Interviewer: A lone phenylalanine sits in a helix at this site on the target, a GrpB family protein. The target sequence is: MRKLEIAPYNPAWTNMFKNEAQALTEVLSAEIIGINHIGSTSVPNLYAKPIIDILITVKDISKLDNYNNMLAEMGYEAMGENGISGRRYFQKGRDDRTHHLHVYEIGNQHVHRHLAFKDYLINHPNEVEDYGQLKLKLTNDNNTTIDEYIRGKNDFVQALEERALNWHKNNN

Our starting minibinder is: SAAERRYRFTARERERALALIRSVARAQARYSERPSDAPAEIEEAERALDGDDPSLERRLRRLEDILEGLPY

In silico complex, binder last:
């Protein structure tokens, strides 16, 4: 079982994203529409697992499977949809996880979900503080497993996502 | 049979397995309008749990990967 680690926000995460995004853009140049840093490591002052989540928007998701070998040369394991229909998901680093890729076709609703969640947190420091405190509470005794941590934050994250999506509807 | 009884999961192990299965099913319902790969993984984990199958650890690890891949 992989060890759970929650760290304070590290500004170096932005550079880790930028370096990886440059390499990914070269590999996926024929298909890529956009590439964004997402997830907790993209939000200043938010405690996070030190794993860089990357959102990639492509022209045609069905062609993404042709890139599995090239992405494997970068260290990415292809996980298929990994629970979300229409996604291609990749993970890098095995038990020393460093990056996750979330790849969607342009226009997929999850592209907006990922970006709205990030933007909401960046614009609402009290939400960042509350979410960070929950993460610290869930990992207080060092014996919390990754699945216990994810389950423990599930209701909070669902409510937070709902607020983020509503906020974006009202603010465009 | 006696061979099947060699692999018995504790009540605690079963409770964790069921919690993980439920969480993945809930995520599937929330994030996917069409079936993803998750329903088949849930079925395999349920079958392994019900049959005391030693593959259960591998199947739960797959479900953990699904949970970790959820947004946020």
């Amino acid at each position: 079982m992989r060890k759970l680690e929650i760290a304070p926000y590290n500004p170096a995460w932005t550079n880790m994203f930028k370096n990886e995004a440059q390499a990914l853009t070269e590999v996926l140049s024929a298909e890529i529409i956009g590439i964004n840093h997402i997830g907790s490591t993209s939000v200043p002052n938010l405690y996070a697992k030190p794993i860089i989540d990357i959102l990639i928007t492509v022209k045609d998701i069905s062609k993404l499977d042709n890139y599995n070998n090239m992405l494997a040369e970068m260290g990415y394991e292809a996980m298929g949809e990994n629970g979300i229909s229409g996604r291609r998901y990749f993970q890098k680093g095995r038990d020393d996880r460093t990056h996750h890729l979330h790849v969607y076709e342009i226009g997929n609703q999850h592209v907006h979900r990922h970006l709205a969640f990030k933007d909401y947190l960046i614009n609402h420091p009290n939400e960042v503080e509350d979410y960070g405190q929950l993460k610290l509470k869930l990992t207080n005794d060092n014996n919390t497993t990754i699945d216990e941590y994810i389950r423990g934050k599930n209701d909070f994250v669902q409510a937070l996502e709902e607020r983020a999506l509503n906020w974006h509807k009202n603010n465009n | 049979s006696a061979a099947e009884r060699r692999y018995r999961f504790t009540a605690r192990e079963r409770e964790r397995a069921l919690a993980l299965i439920r969480s993945v099913a809930r995520a599937q319902a929330r994030y996917s309008e069409r079936p993803s790969d998750a329903p088949a993984e849930i079925e395999e984990a349920e079958r392994a749990l019900d049959g005391d199958d030693p593959s259960l650890e591998r199947r739960l690890r797959r479900l953990e990967d699904i949970l970790e891949g959820l947004p946020y």

What meets that ring?

Designer: The binder's terminal Y72 rests against it, at target F117. Binder helices 2 and 4 and the stretch following helix 2 supply the other contacts. Every structure and binding outcome here comes from computation, with no measurement behind it. Each trial mutates the incumbent, the best design so far.

Interviewer: Are Y31H, S36V, D65Q and Y72L expected to increase affinity?

Designer: No, a large decrease is expected. Binder Y72 lies against target F117, V157 and E161 and hydrogen-bonds to Y131, K153 and E161; leucine keeps only F117. Valine at 36 loses serine's hydrogen bond and fit against the target's G83–S85 loop. H31 and Q65 keep most of their contacts, so I suspect the other two.

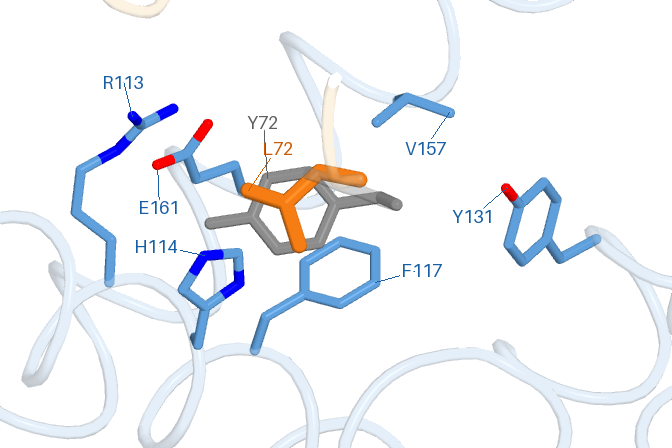
Binder Y72L near target F117, V157 and E161, with the old side chain gray, the new one orange and target residues blue. Dashes in these pictures mark polar contacts in a single prediction; a bond that most other predictions lack is treated as absent in the text.

Interviewer: Should S32E, R62E, D65S and E68Q be considered a gain-of-binding variant?

Designer: No, it is predicted to lose binding. Binder E68, in helix 4, forms salt bridges with target R2, K49 and R97, while neutral glutamine manages only a hydrogen bond to R2 among them. The new glutamates also give up hydrogen bonds to target S85 and N82, though S65 holds on to N82.

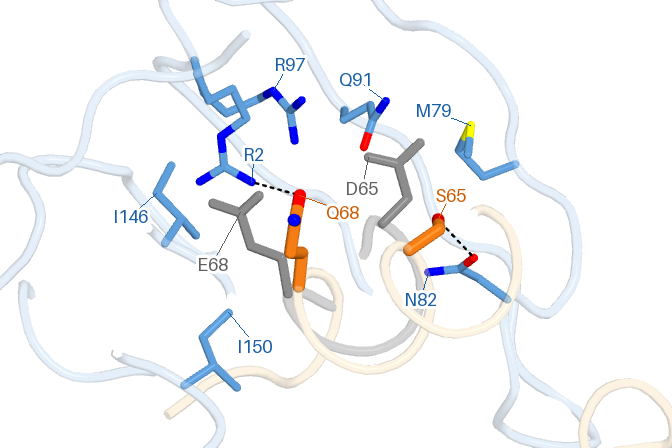
Binder E68Q and D65S near target R2, N82 and R97.

Interviewer: How do I66V, L67Y, G69M and Y72M look for binding?

Designer: Poor; modelled binding deteriorates sharply. Methionine at 72 only grazes the tyrosine's pocket, and the shorter V66 leaves target N82 and G83. Y67 and M69 find extra contacts, but the binder shifts, perhaps to accommodate their bulk.

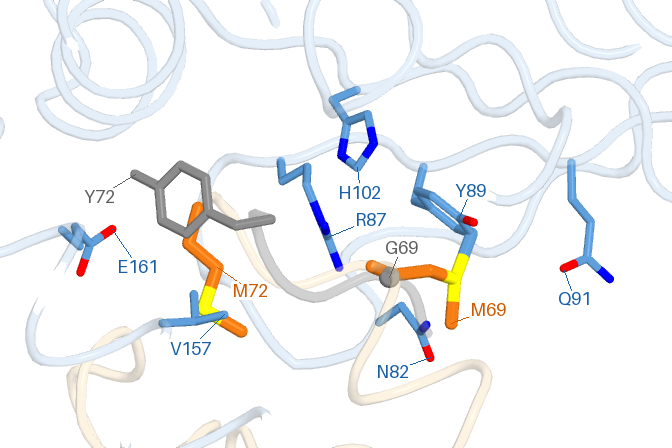
Binder Y72M and G69M near target Y89, V157 and E161.

Interviewer: Do Y31L, E43K and I66R improve complementarity?

Designer: No, predicted binding worsens. Binder Y31, ending helix 2, sits against target I84 and H110, whereas leucine hardly reaches I84. R66 keeps target N82 but loses G83, and position 43 makes no lasting contact either way. The binder moves, breaking its salt bridges to target D155 and E161.

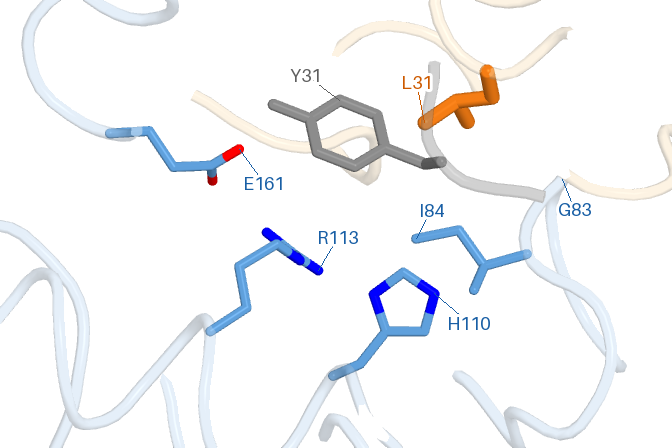
Binder Y31L near target I84 and H110.

Interviewer: Quick sanity check on D37T, R61K and E64K: gain, loss, or wash?

Designer: A predicted loss. Binder D37, in helix 3, hydrogen-bonds along target E81, N82 and G83, and threonine loses all of that. Those bonds probably outweigh the aspartate's repulsion from E81. K64 still touches target D147, and position 61 stays out of contact.

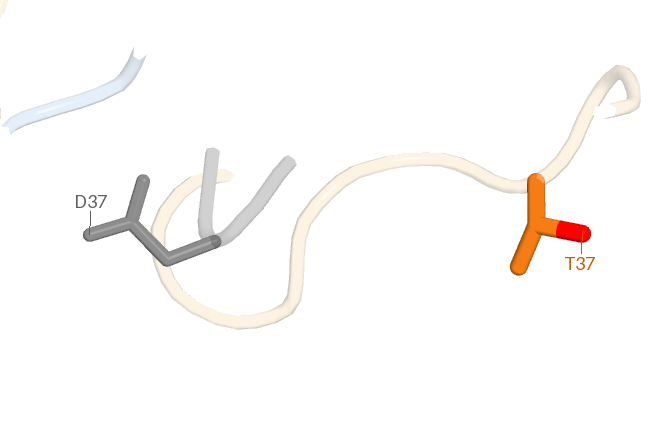
Binder D37T, with the old binder overlaid on the new pose and no target residue near enough to draw.

Interviewer: Are R16T, S23P, E64Q and D65E expected to raise affinity?

Designer: No, a steep drop is expected. Threonine removes binder R16's salt bridge to target D147. Proline at 23 leaves target R151 and may distort helix 2, since it lacks a backbone NH. E65 slips off target M79, while Q64 stays against D147.

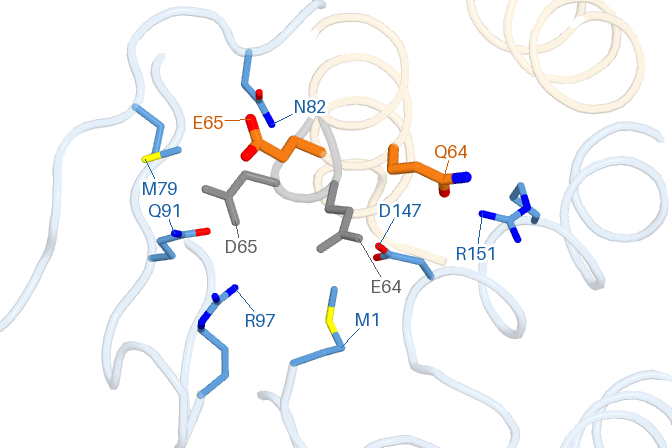
Binder E64Q and D65E near target M79, N82 and D147.

Interviewer: Would S23E, R30D and L67F count as a gain of binding?

Designer: No, the prediction is neutral, so the incumbent stays. Binder E23 gains a salt bridge to target R151, while D30 forfeits arginine's bridge to target E161. F67 keeps target I150 and adds K153. The gains and losses may cancel.

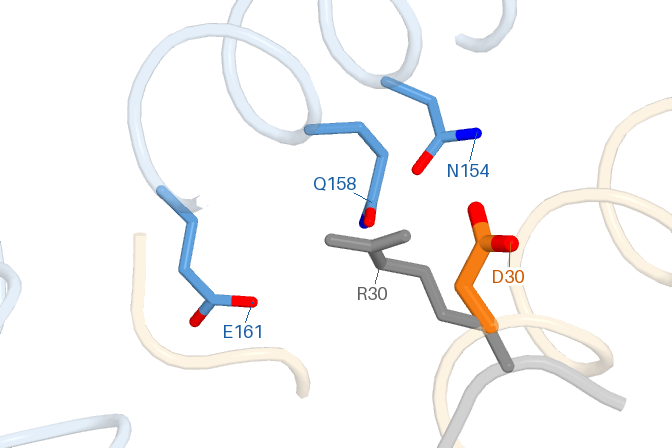
Binder R30D near target Q158 and E161.

Interviewer: How do R34E, R61P and E68K look?

Designer: Poor, with far weaker binding predicted and a displaced binder. Lysine at 68 brings positive charge to target R2, K49 and R97, and the salt bridges vanish. Proline may also disrupt helix 4. Position 34 loses only a faint touch on target S85.

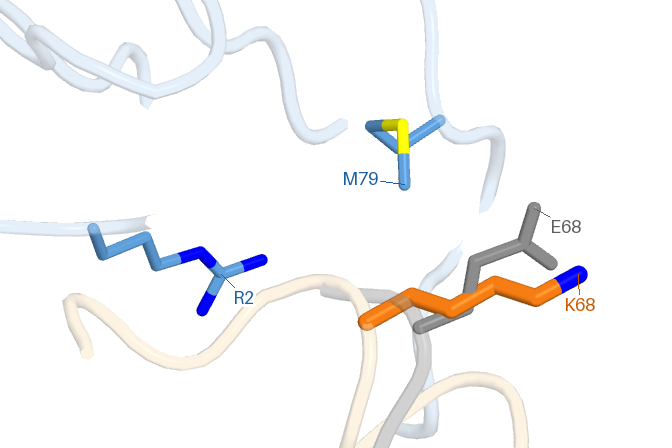
Binder E68K near target R2 and M79, with the old binder overlaid on the new pose.

Interviewer: Do Q28G, Y31H, D65L and Y72R make for a better fit?

Designer: No, predicted binding is much worse. The binder has no reliable placement, so I cannot interpret new contacts. Both interface tyrosines are replaced, along with the aspartate against target M79, and glycine could loosen helix 2.

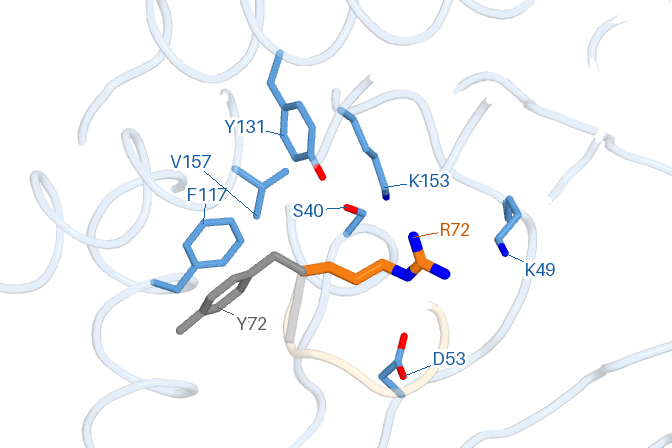
Binder Y72R near target F117, Y131 and V157.

Interviewer: R16M, R30W, E33L and L67K: gain, loss, or wash?

Designer: A large computed loss. Binder M16 touches target I146 but cannot pair with D147's charge. W30 reduces the salt bridge with target E161 to a hydrogen bond, and L33 loses its bond to target Q109. K67 scarcely meets target I150, a greasy neighbour that probably suits leucine better.

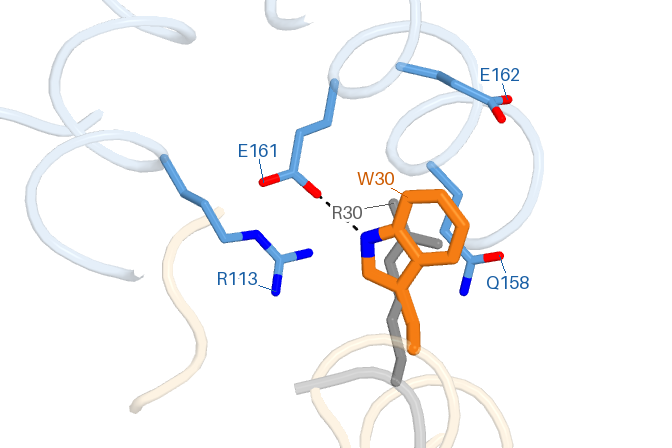
Binder R30W near target Q158 and E161.

Interviewer: Should we expect higher affinity from R16K, S23E, Y31I and E68D?

Designer: No, expect a large decrease. Binder K16 is still positive but misses target D147, and E23 touches target R151 without a salt bridge this time. I31 keeps target I84 but loses H110. D68 retains the salt bridges, yet no longer lies against target H100 and I150, suggesting that length matters too.

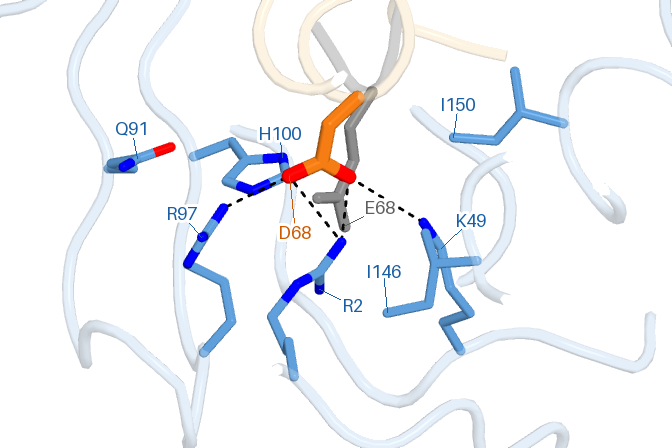
Binder E68D near target R2, K49, R97, H100 and I150.

Interviewer: Is R26A, Y31I, E68D and Y72Q a gain-of-binding combination?

Designer: No, it loses modelled binding. Alanine removes binder R26's salt bridge to target D155, I31 only brushes its neighbours, and D68 again keeps the charge pairs without the packing. Q72 preserves the backbone hydrogen bonds and contact with target F117 and V157, but loses E161.

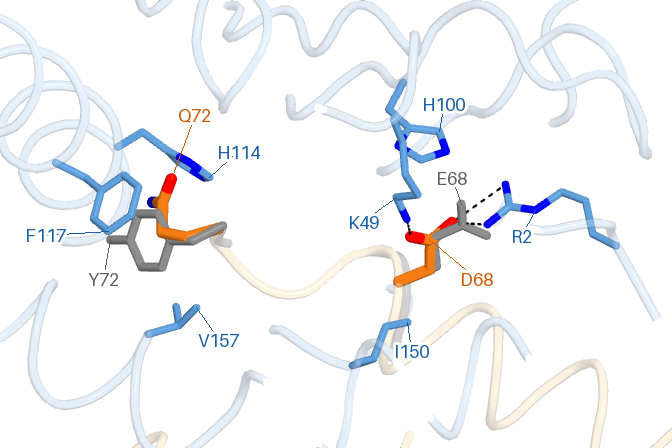
Binder Y72Q and E68D near target R2, K49, F117 and V157.

Interviewer: What is the outlook for A2E, S23D and L70T?

Designer: Promising: predicted binding improves, and this becomes the incumbent. Serine at 23 simply rests against target R151; aspartate keeps that contact and adds a salt bridge. That is the likeliest explanation, since binder positions 2 and 70 make no lasting contact before or after, but it is not tested alone.

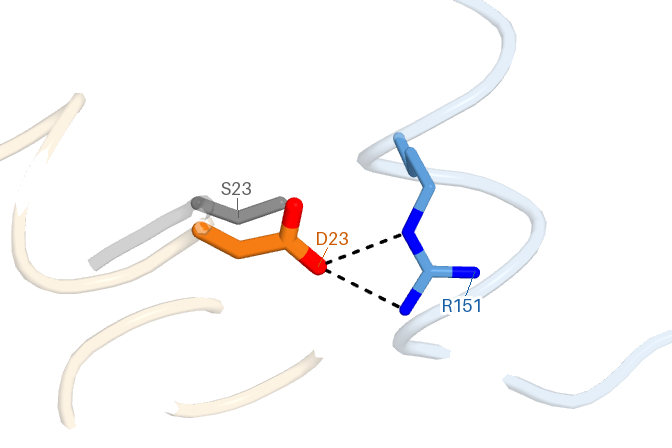
Binder S23D beside target R151.

Interviewer: Do A19L, I21M and S36T improve complementarity over that incumbent?

Designer: No, computed binding is about the same, and none is kept. Leucine at 19 packs against target R151 more fully than alanine. T36 still fits the target's G83–S85 loop but lacks serine's hydrogen bond, possibly offsetting that gain. M21 stays off the interface.

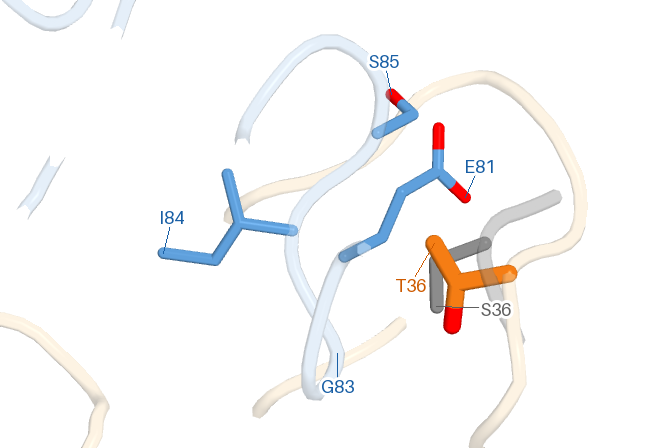
Binder S36T near target G83, I84 and S85.

Interviewer: Gain, loss, or wash for L20V, D23H and S36Q?

Designer: A heavy predicted loss. Histidine at 23 keeps touching target R151 but gives up the salt bridge. Q36 leaves the target loop, and V20 loses leucine's light contact with target D147 and R151. The binder shifts, and its R16 parts from D147.

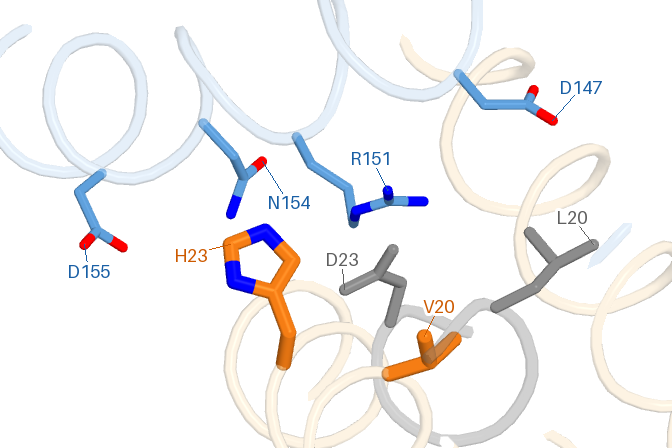
Binder D23H and L20V near target D147, R151 and N154.

Interviewer: Are A19L, A27M, E64Q and P71G expected to increase affinity?

Designer: Yes, an increase is expected, giving a new incumbent. Binder L19 settles against target R151, and M27 reaches target G83 and I84, where alanine had no steady contact. Q64 replaces a like-charge encounter with target D147 by a hydrogen bond to its backbone. G71 surrenders proline's packing on target I84 and H114, though it may free the tail. A19L and E64Q also appear in trials without a predicted gain, so no single mutation earns the credit.

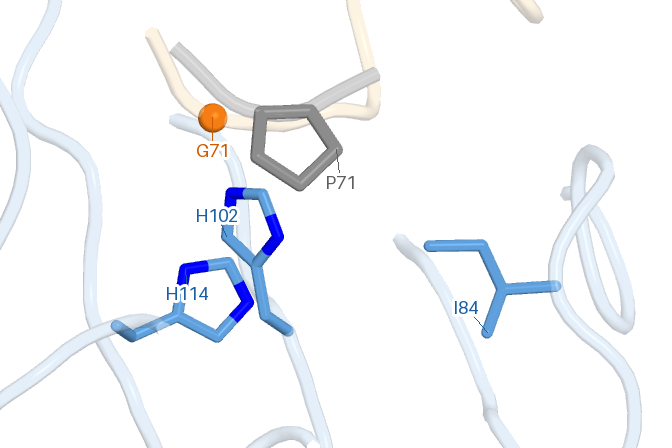
Binder P71G near target I84, H102 and H114.

Interviewer: Which design comes out best overall?

Designer: That one, carrying A2E, A19L, S23D, A27M, E64Q, L70T and P71G. It is predicted to bind far better than the start, with a confidently modelled interface. Its sequence is: SEAERRYRFTARERERALLLIRDVARMQARYSERPSDAPAEIEEAERALDGDDPSLERRLRRLQDILEGTGY

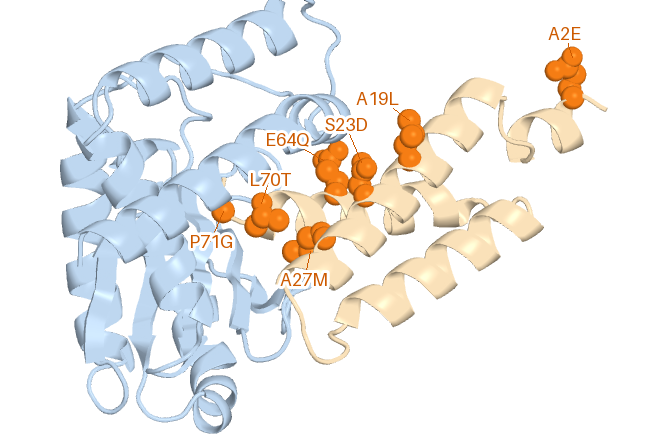
The final complex, target pale blue and binder pale orange, with side chains that differ from the start as orange spheres.

Interviewer: What does this target want from a binder?

Designer: The predictions favor matched charges with the right reach: binder E68 among target R2, K49 and R97, binder R16 at target D147, binder D23 at target R151, and binder R30 at target E161. They favor tyrosines at binder 72, against target F117 and V157, and at 31, against target I84 and H110. The target's E81–S85 loop suits small hydrogen-bonding partners such as binder S36 and D37. Hydrophobic side chains fit binder 19, 27 and 67, and neutral glutamine fits 64.

The mutations come in groups, so each preference is an inference. Still, the predictions argue against replacing either tyrosine, shortening, neutralizing or reversing the charge at 68, putting valine or glutamine at 36, or introducing proline into the binding helices.